# Nanobody variants against a COQ10 START domain protein

The target was Coenzyme Q-binding protein COQ10 START domain-containing protein.

Target sequence: MNLFVLRLRIFIMTKVGSRVFIDAPVERVFSRITQHDICNDWLEFVSSARYTTKEKTGVGASAHHWGQVMGRKMEWDGRVIEWAENDCIVWQAISGTPQAMRMKAVNRVENEGNGTRYSLEVEYMPPYSILGRIMDLVMIKRNIRKMVQHSTQNLKRILEQS

Starting nanobody, numbered sequentially along the chain: QVQLQESGGGLVQPGGSLRLSCTASESTDNIDVWGWYRQISGKERELVARIANSFDITDYSDSVKGRFTITRDNTKNTVYLQMNSLKRGDTAVYYCNAIVDDDDDTKNIWGQGTQVTVSS

Here is the predicted structure of the unmutated complex.
């Protein structure tokens, strides 16, 4: 009996992102996204977050998160691995299912005209070990993309409401 | 936008083999899934095989399992269909497909098709 052995040869990170214009200065947008303990106001992935380090800014700042993806409740720890003032913050999952997916959130702000171009990009490795159907990849990616798009629109709405 | 071009179709005797190729016109980074479909005369287009672009997970229709093999070469932006033990019922136009993630929608990109005829 010949068995076709599925060989998992390539681990390529999937990236999904959204960019929005926010009619607010870069400093205001950056200041808002650094308040990670209230990120649940706009970041659709997160229901609640609490810092686990004394440092709340800069590389090494860490938080515990409660949230959900595609209706599944999750808890994870995340850590800032990159911080450039008024430019970029990168959060990396270091525990839980988001760590198993190697999830990384890249926040970037840029001046654009009289406001800010805000970008949120989520990188992840699809959960290959639990996929039963190839089309599940498409569904997972679509759902994560929608959550990212909703998050950027939420941040825009919050910051444009004075 | 990605464009797909098939090659490798032709006439073959029952029990014979063919290898189809499909090349994307540009980088495959936005392709999520490659596919081969076929349309048998008088029938709707049907799935033959699919492969994920980012890892080696495949899906085959029952009618081709064990006879057909889908593979890809991302360095050449190309997907292949190795067709062995061909039967007269495999006679069809074979289409390359790519599922592309564009904006917040899933797009299907199709090749023009290549004829495979299994006849003595």
């Amino acid at each position: 009996m010949n068995l076709f052995v599925l060989r998992l040869r390539i681990f390529i990170m999937t990236k999904v992102g959204s960019r929005v214009f926010i009619d607010a200065p870069v400093e205001r947008v950056f200041s808002r996204i650094t308040q990670h303990d209230i990120c649940n106001d706009w970041l659709e992935f997160v229901s609640s977050a609490r810092y686990t380090t004394k440092e709340k800014t800069g590389v090494g700042a860490s938080a515990h998160h409660w949230g959900q993806v595609m209706g599944r409740k999750m808890e994870w720890d995340g850590r800032v691995i990159e911080w450039a003032e008024n430019d970029c913050i990168v959060w990396q999952a270091i525990s839980g299912t988001p760590q198993a997916m190697r999830m990384k959130a890249v926040n970037r702000v840029e001046n654009e005209g009289n406001g800010t171009r805000y970008s949120l990009e989520v990188e992840y490795m699809p959960p290959y070990s639990i996929l039963g159907r190839i089309m599940d990849l498409v569904m997972i990616k679509r759902n994560i993309r929608k959550m990212v798009q909703h998050s950027t629109q939420n941040l825009k709405r919050i910051l444009e409401q004075s | 936008q990605v464009q797909l071009q098939e090659s490798g179709g032709g006439l073959v005797q029952p029990g014979g083999s063919l290898r189809l190729s499909c090349t994307a016109s540009e980088s495959t980074d936005n392709i999520d899934v490659w596919g081969w479909y076929r349309q048998i005369s008088g029938k709707e287009r049907e799935l033959v095989a699919r492969i994920a672009n980012s890892f080696d997970i495949t899906d085959y229709s029952d009618s081709v399992k064990g006879r057909f093999t889908i593979t890809r070469d991302n360095t050449k932006n190309t997907v292949y269909l190795q067709m062995n033990s061909l039967k007269r019922g495999d006679t069809a136009v074979y289409y390359c497909n790519a599922i592309v993630d564009d904006d917040d929608d899933t797009k299907n990109i199709w090749g023009q098709g290549t004829q495979v005829t299994v006849s003595s």

All structures and binding effects described here were predicted by a model, and experiments might show something different.

## R50T+I99Y

The first variant replaced the binder's R50, in CDR2, with a small polar threonine, and I99, in CDR3, with an aromatic tyrosine. The starting design could not be placed reliably on the target, so neither old residue had assignable contacts. Computed binding went down, and the starting design remained the template, the best design so far and the basis for the next change. The variant's position was also uncertain, leaving no structural explanation for the loss.

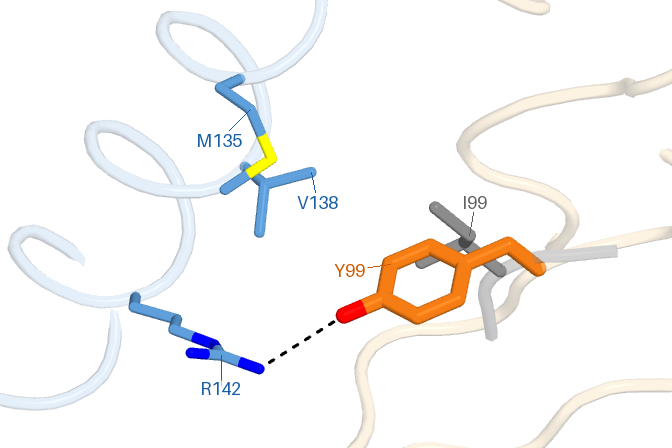
The I99Y change near target M135, V138 and R142, with the old side chain in gray, the new one in orange and target residues in blue. Here and below, any dashes link polar atoms that lie close in one sampled model; a bond that most other predictions lack is treated as absent in the text.

## R50I+S54T

Within CDR2, R50 became a hydrophobic isoleucine and S54 gained a methyl group as threonine. Neither had known partners. This variant was expected to be a weaker binder and was dropped, again without a dependable binding mode. Both variants lacking R50 had lost ground, hinting that the arginine was useful, although each carried a second change that could have been responsible.

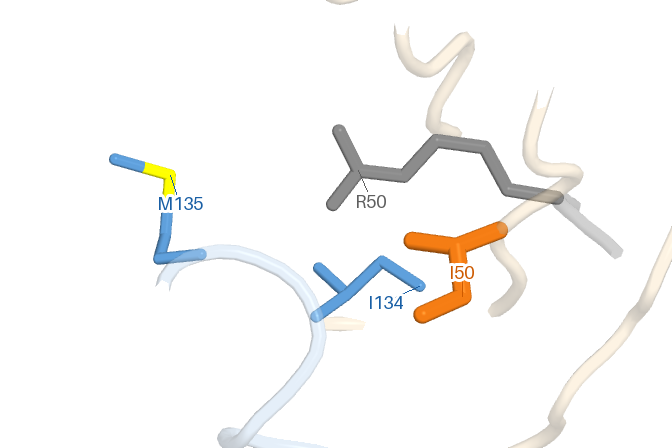
The R50I change with target I134 and M135.

## S54W+T106A

A bulky tryptophan replaced the binder's S54, while T106 in CDR3 was trimmed to alanine. What the old residues touched was unknown. Computed binding stayed about level, and the template was kept. Adding a large ring to one loop and removing a hydroxyl from another still left the nanobody without a well-defined place on the target.

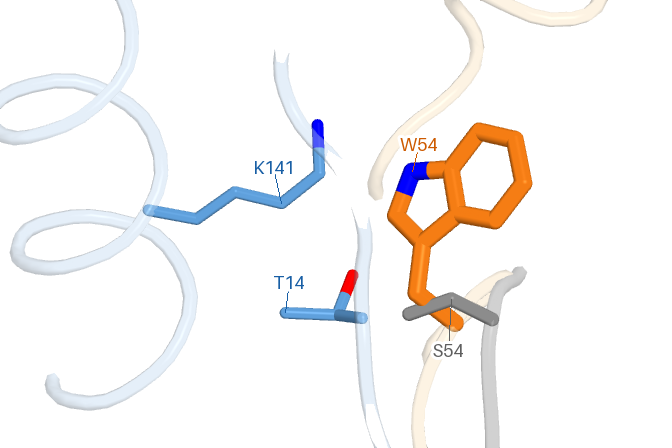
The S54W change with target T14 and K141, the old binder superimposed on the new pose.

## D103G+T106E

Two CDR3 residues with no established contacts changed together: D103 lost its side chain, and T106 became an acidic glutamate. Computed binding went up, and the variant became the template.

The complex could now be interpreted. The binder's E106 lay against target R142 and formed a salt bridge with target R145, while G103 grazed target G17 and R145. A carboxylate plausibly suited this arginine-bearing helix, and glycine may have let the loop approach the neighbouring strand. Because the changes arrived together, neither could be credited alone.

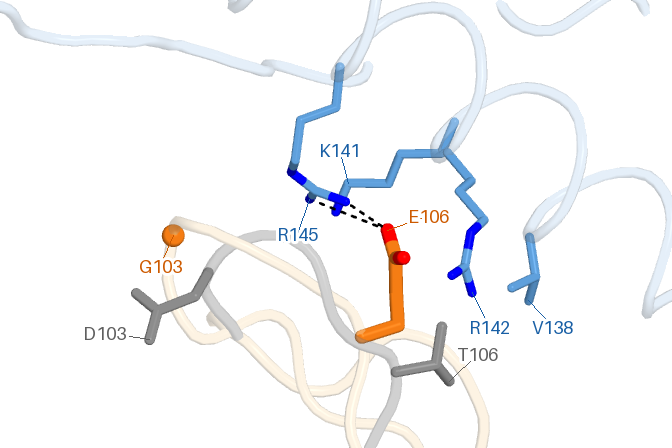
D103G+T106E with target V138, K141, R142 and R145.

## A52L+D56P

In CDR2, A52, which rested on target I134, was enlarged to leucine, and D56, which had no persistent target partner, became proline. The result was expected to be a stronger binder, and both changes were carried forward.

L52 reached target Y128 as well as I134, and in CDR3 the backbone of G103 gained a hydrogen bond to target R145. The longer aliphatic side chain probably covered more of a hydrophobic patch. P56 made no lasting contact, but it might have contributed by stiffening the loop or removing a charge.

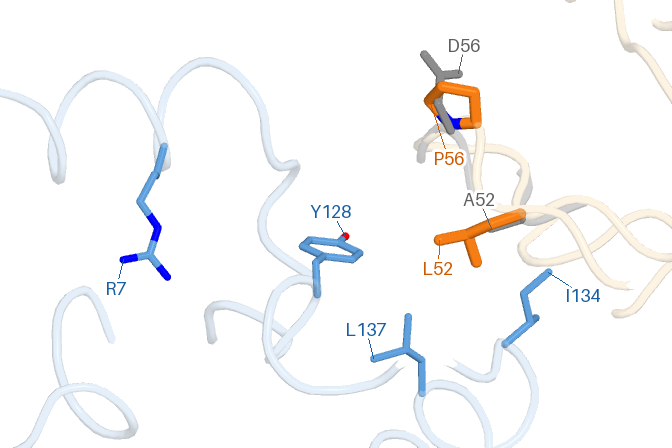
A52L+D56P with target R7, Y128, I134 and L137.

## G103K+D105L

The binder's G103, hydrogen-bonded through its backbone to target R145, became lysine. D105, which only brushed the same arginine, became leucine. Computed binding fell steeply, and the template stood.

No reliable arrangement of the complex remained. The pair added a positive charge and removed a negative one beside a basic helix, so electrostatic repulsion was a reasonable suspect. A long side chain at position 103 could also have crowded the loop's approach.

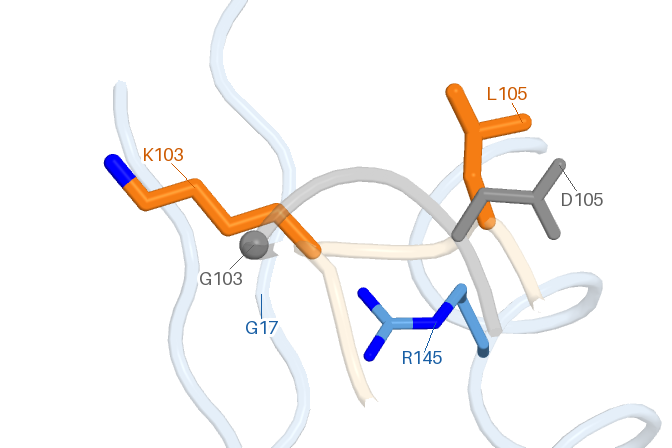
G103K+D105L superimposed on the template's pose, with target G17 and R145.

## D104A

The binder's D104, whose backbone formed a hydrogen bond to target Q149, was shortened to alanine. Predicted binding was essentially unchanged, and the change was not adopted. A104 made the same hydrogen bond, which required no particular side chain. The aspartate's carboxylate therefore seemed to offer little net benefit.

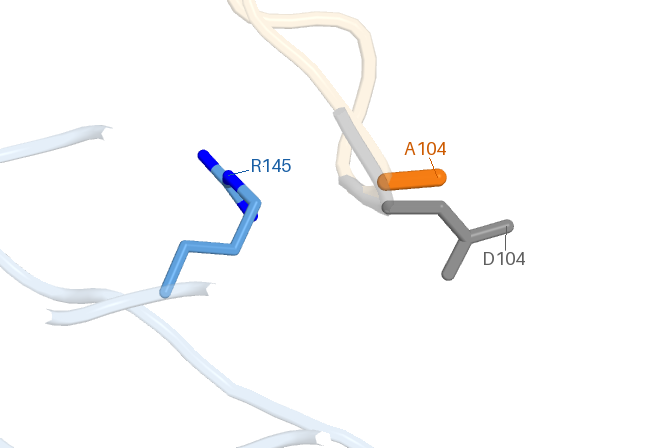
The D104A change with target R145.

## D104Y

The same aspartate, with its backbone bond to target Q149, was next exchanged for tyrosine. This variant was expected to be a far stronger binder and took over as the template.

In place of that bond, Y104 lay across the target's strand residues G17, S18, R19 and E121 and formed a hydrogen bond to E121. Nearby, the binder's G103 gained a backbone-to-backbone hydrogen bond with target G17, and D101 settled against target K141 as E106 left it. The lack of a side chain at G17 probably exposed a flat surface suited to a ring, with E121 available to the hydroxyl. Since alanine had made little difference, the gain appeared to come from adding tyrosine rather than removing the acid.

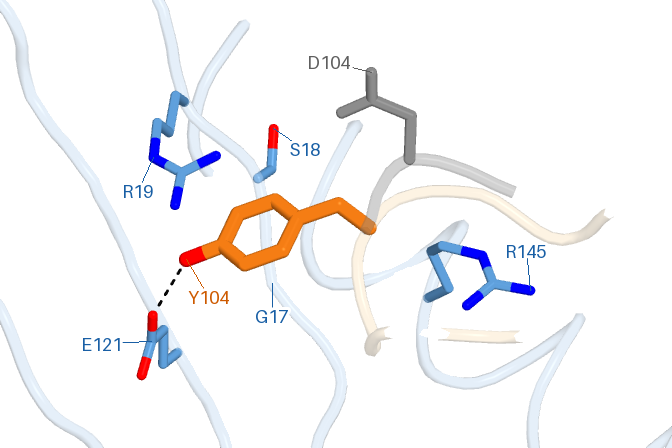
The D104Y change with target G17, S18, R19, E121 and R145.

## D105F+E106Y

Aromatic residues replaced two CDR3 acids: D105, in marginal contact with target R145, and E106, by now salt-bridged to target R142. A large drop in computed binding followed, and neither change was kept.

The variant could not be positioned with any certainty. Tyrosine could not reproduce the glutamate's ion pair, and losing both acids probably weakened attraction to the basic helix. Poor accommodation of the two rings was another possibility.

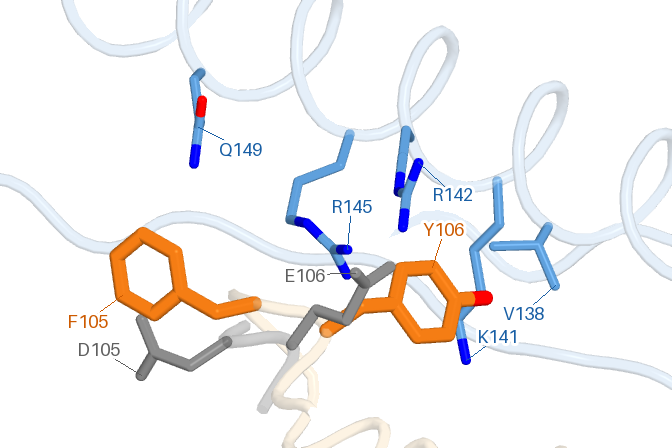
D105F+E106Y overlaid on the template's pose, with target V138, K141, R142, R145 and Q149.

## I57L

The binder's I57, a CDR2 residue in contact with target I134, was swapped for its isomer leucine. Computed binding held about steady, so the template retained isoleucine.

L57 still met I134, as the binder's R50 now did too. Its neighbour F55 moved from target I12 to F11, while S54 took up contact with I12. The patch apparently accepted either branching pattern, and the rearrangements brought no clear advantage.

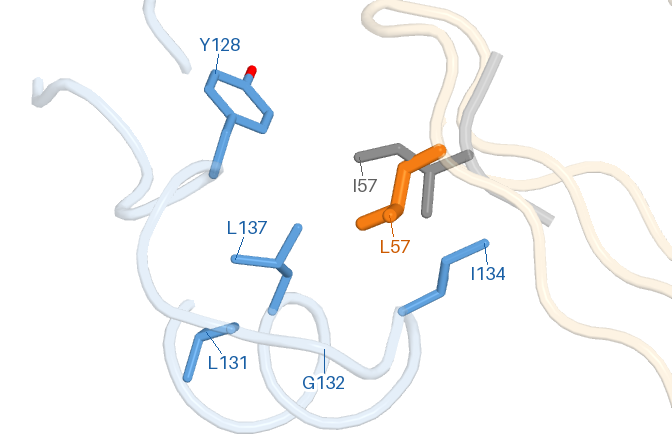
The I57L change with target Y128, L131, G132, I134 and L137.

## S54K

Lysine replaced the binder's S54, which skimmed target I12 and Y128. The variant was expected to bind about as well as the template and was set aside. K54 kept only a glancing contact with I12, while the binder's R50 and E106 gained packing against target I134 and R142, respectively. Position 54 probably lay at the rim of the interface, where a long charged side chain could remain in water.

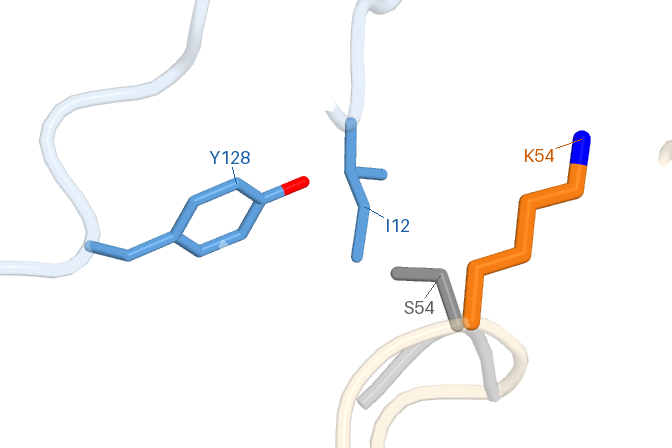
The S54K change with target I12 and Y128.

## V33L

In CDR1, V33 sat against target I134 and was lengthened by one carbon to leucine. Computed binding went down, and valine stayed in the template.

L33 still touched I134, but the binder's L52 lost its contact with target Y128. The larger residue may have displaced its neighbours in an already snug cluster. If so, hydrophobicity alone was insufficient here, and size and branching mattered too.

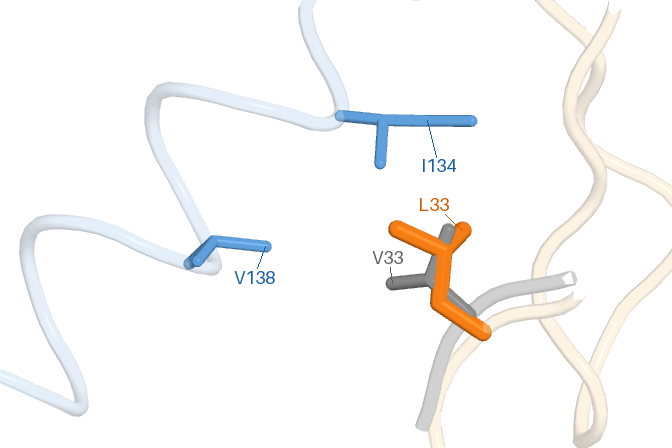
The V33L change with target I134 and V138.

## D102W+Y104E

The binder's D102, lightly touching target K15, became tryptophan. Y104, which covered target G17, S18 and R19 and bonded to E121, became glutamate. The prediction was for a much weaker binder, and the template was unchanged.

A well-defined complex was no longer found. Glutamate removed the ring and would have put a negative charge near target E121, a likely source of the loss. The tryptophan's share could not be separated out.

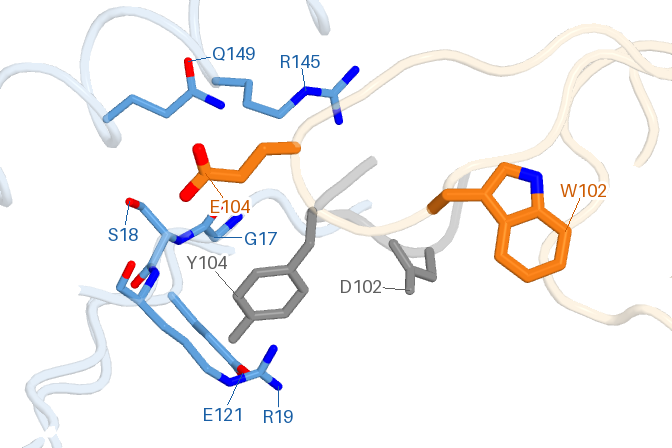
D102W+Y104E placed on the template's pose, with target G17, S18, R19, E121, R145 and Q149.

## I57Y+Y104I

This variant put tyrosine in place of the binder's I57, which leaned on target I134, and isoleucine in place of Y104, which spanned the target's strands from G17 to E121. Computed binding declined, and the pair was discarded.

Y57 contacted target G132 and I134 and hydrogen-bonded to the G132 backbone. I104 kept contact with target G17 and made a backbone hydrogen bond to R145, but lost S18, R19 and E121. The binder's R50, I99 and E106 also gained packing against target I134, V138 and R142, respectively. These additions seemingly failed to offset the loss of Y104, although a cost from Y57 could not be excluded.

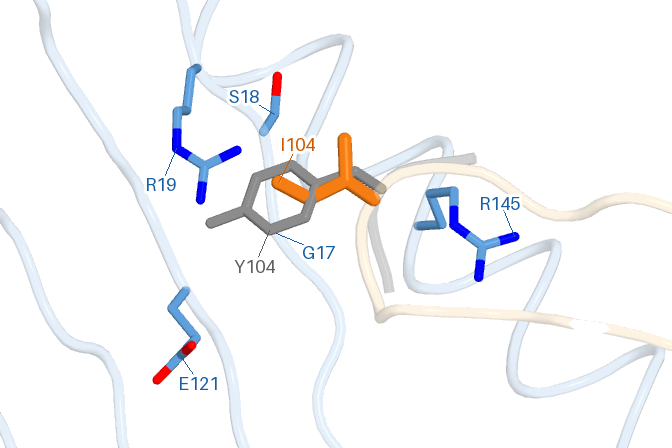
The Y104I change with target G17, S18, R19, E121 and R145.

## F55Q

The binder's F55, lying against target R9 and I12, was changed to a polar glutamine. There was no appreciable shift in computed binding, and phenylalanine was retained. Q55 turned to target Y128, which the binder's I57 also reached, while S54 met target I12 and R50 met target I134. The ring appeared dispensable, perhaps because CDR2 could find comparable contacts nearby.

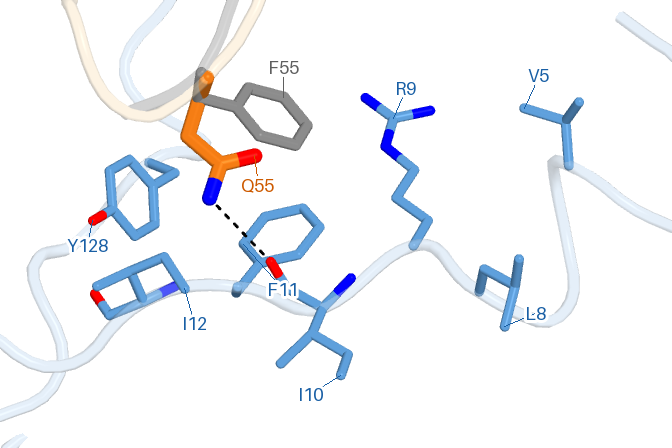
The F55Q change with target V5, L8, R9, I10, F11, I12 and Y128.

## F55W+G103A

Tryptophan replaced the binder's F55, beside target R9 and I12, and alanine replaced G103, whose backbone bonded to target G17 and R145. Expected binding was much the same, and the template was kept.

W55 contacted target I12 and Y128. A103 preserved the backbone bonds and added packing against target K15 and V16, while the binder's I99 and E106 gained contact with target V138 and R142, respectively. Position 103 thus seemed to have room for a methyl group, though opposing effects of the two changes remained possible.

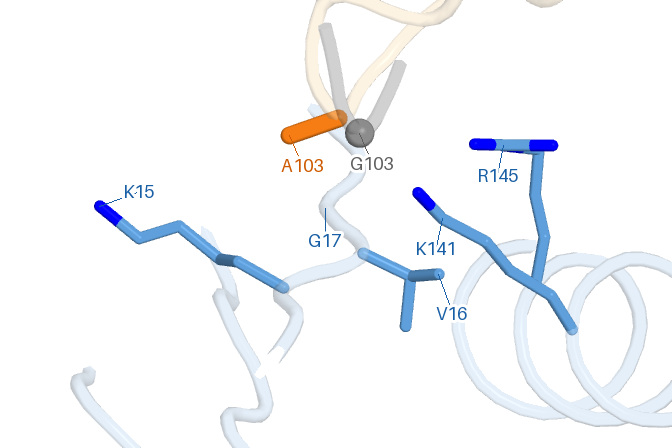
The G103A change with target K15, V16, G17, K141 and R145.

## The final design and the target's preferences

The best design was A52L+D56P+D103G+D104Y+T106E, which was expected to be a far stronger binder than the starting nanobody and had a confidently modelled interface.

Final sequence: QVQLQESGGGLVQPGGSLRLSCTASESTDNIDVWGWYRQISGKERELVARILNSFPITDYSDSVKGRFTITRDNTKNTVYLQMNSLKRGDTAVYYCNAIVDDGYDEKNIWGQGTQVTVSS

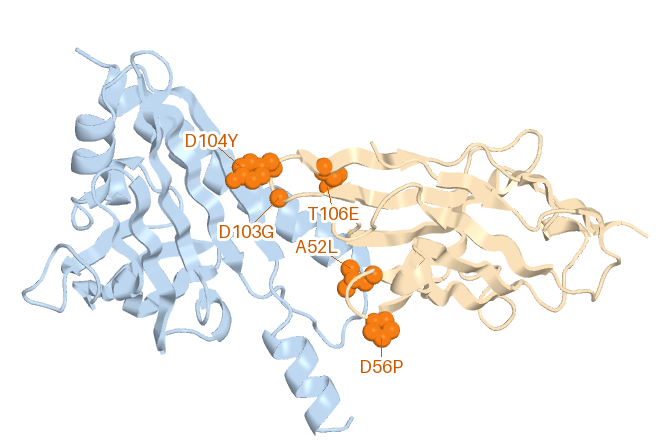
The whole final complex, with the target in pale blue, the binder in pale orange and side chains that differ from the start as orange spheres.

The predictions favored a binder that matched three target surfaces. On the strands, they favored tyrosine at binder position 104, covering target G17 to R19 and hydrogen-bonding to E121. Beside it, a small residue at 103, glycine or apparently alanine, allowed backbone bonds to target G17 and R145.

Along the basic helix, they favored acids. The binder's D32 paired with target K141, D101 with K141 and R145, and E106 with R142, although D32 and D101 were never varied.

Around target Y128, I134 and M135, they favored well-fitted aliphatic side chains on the binder: valine at 33, leucine at 52, and isoleucine or leucine at 57. The binder's R50 and I99 rested on M135, while positions 54 and 55 tolerated quite different chemistry.

The predictions argued against lengthening V33 to leucine or giving up the ring at 104. On the evidence of paired changes, they also disfavored replacing R50, placing lysine at 103, and trading the acids of CDR3 at 102, 105 and 106 for bulky hydrophobic residues.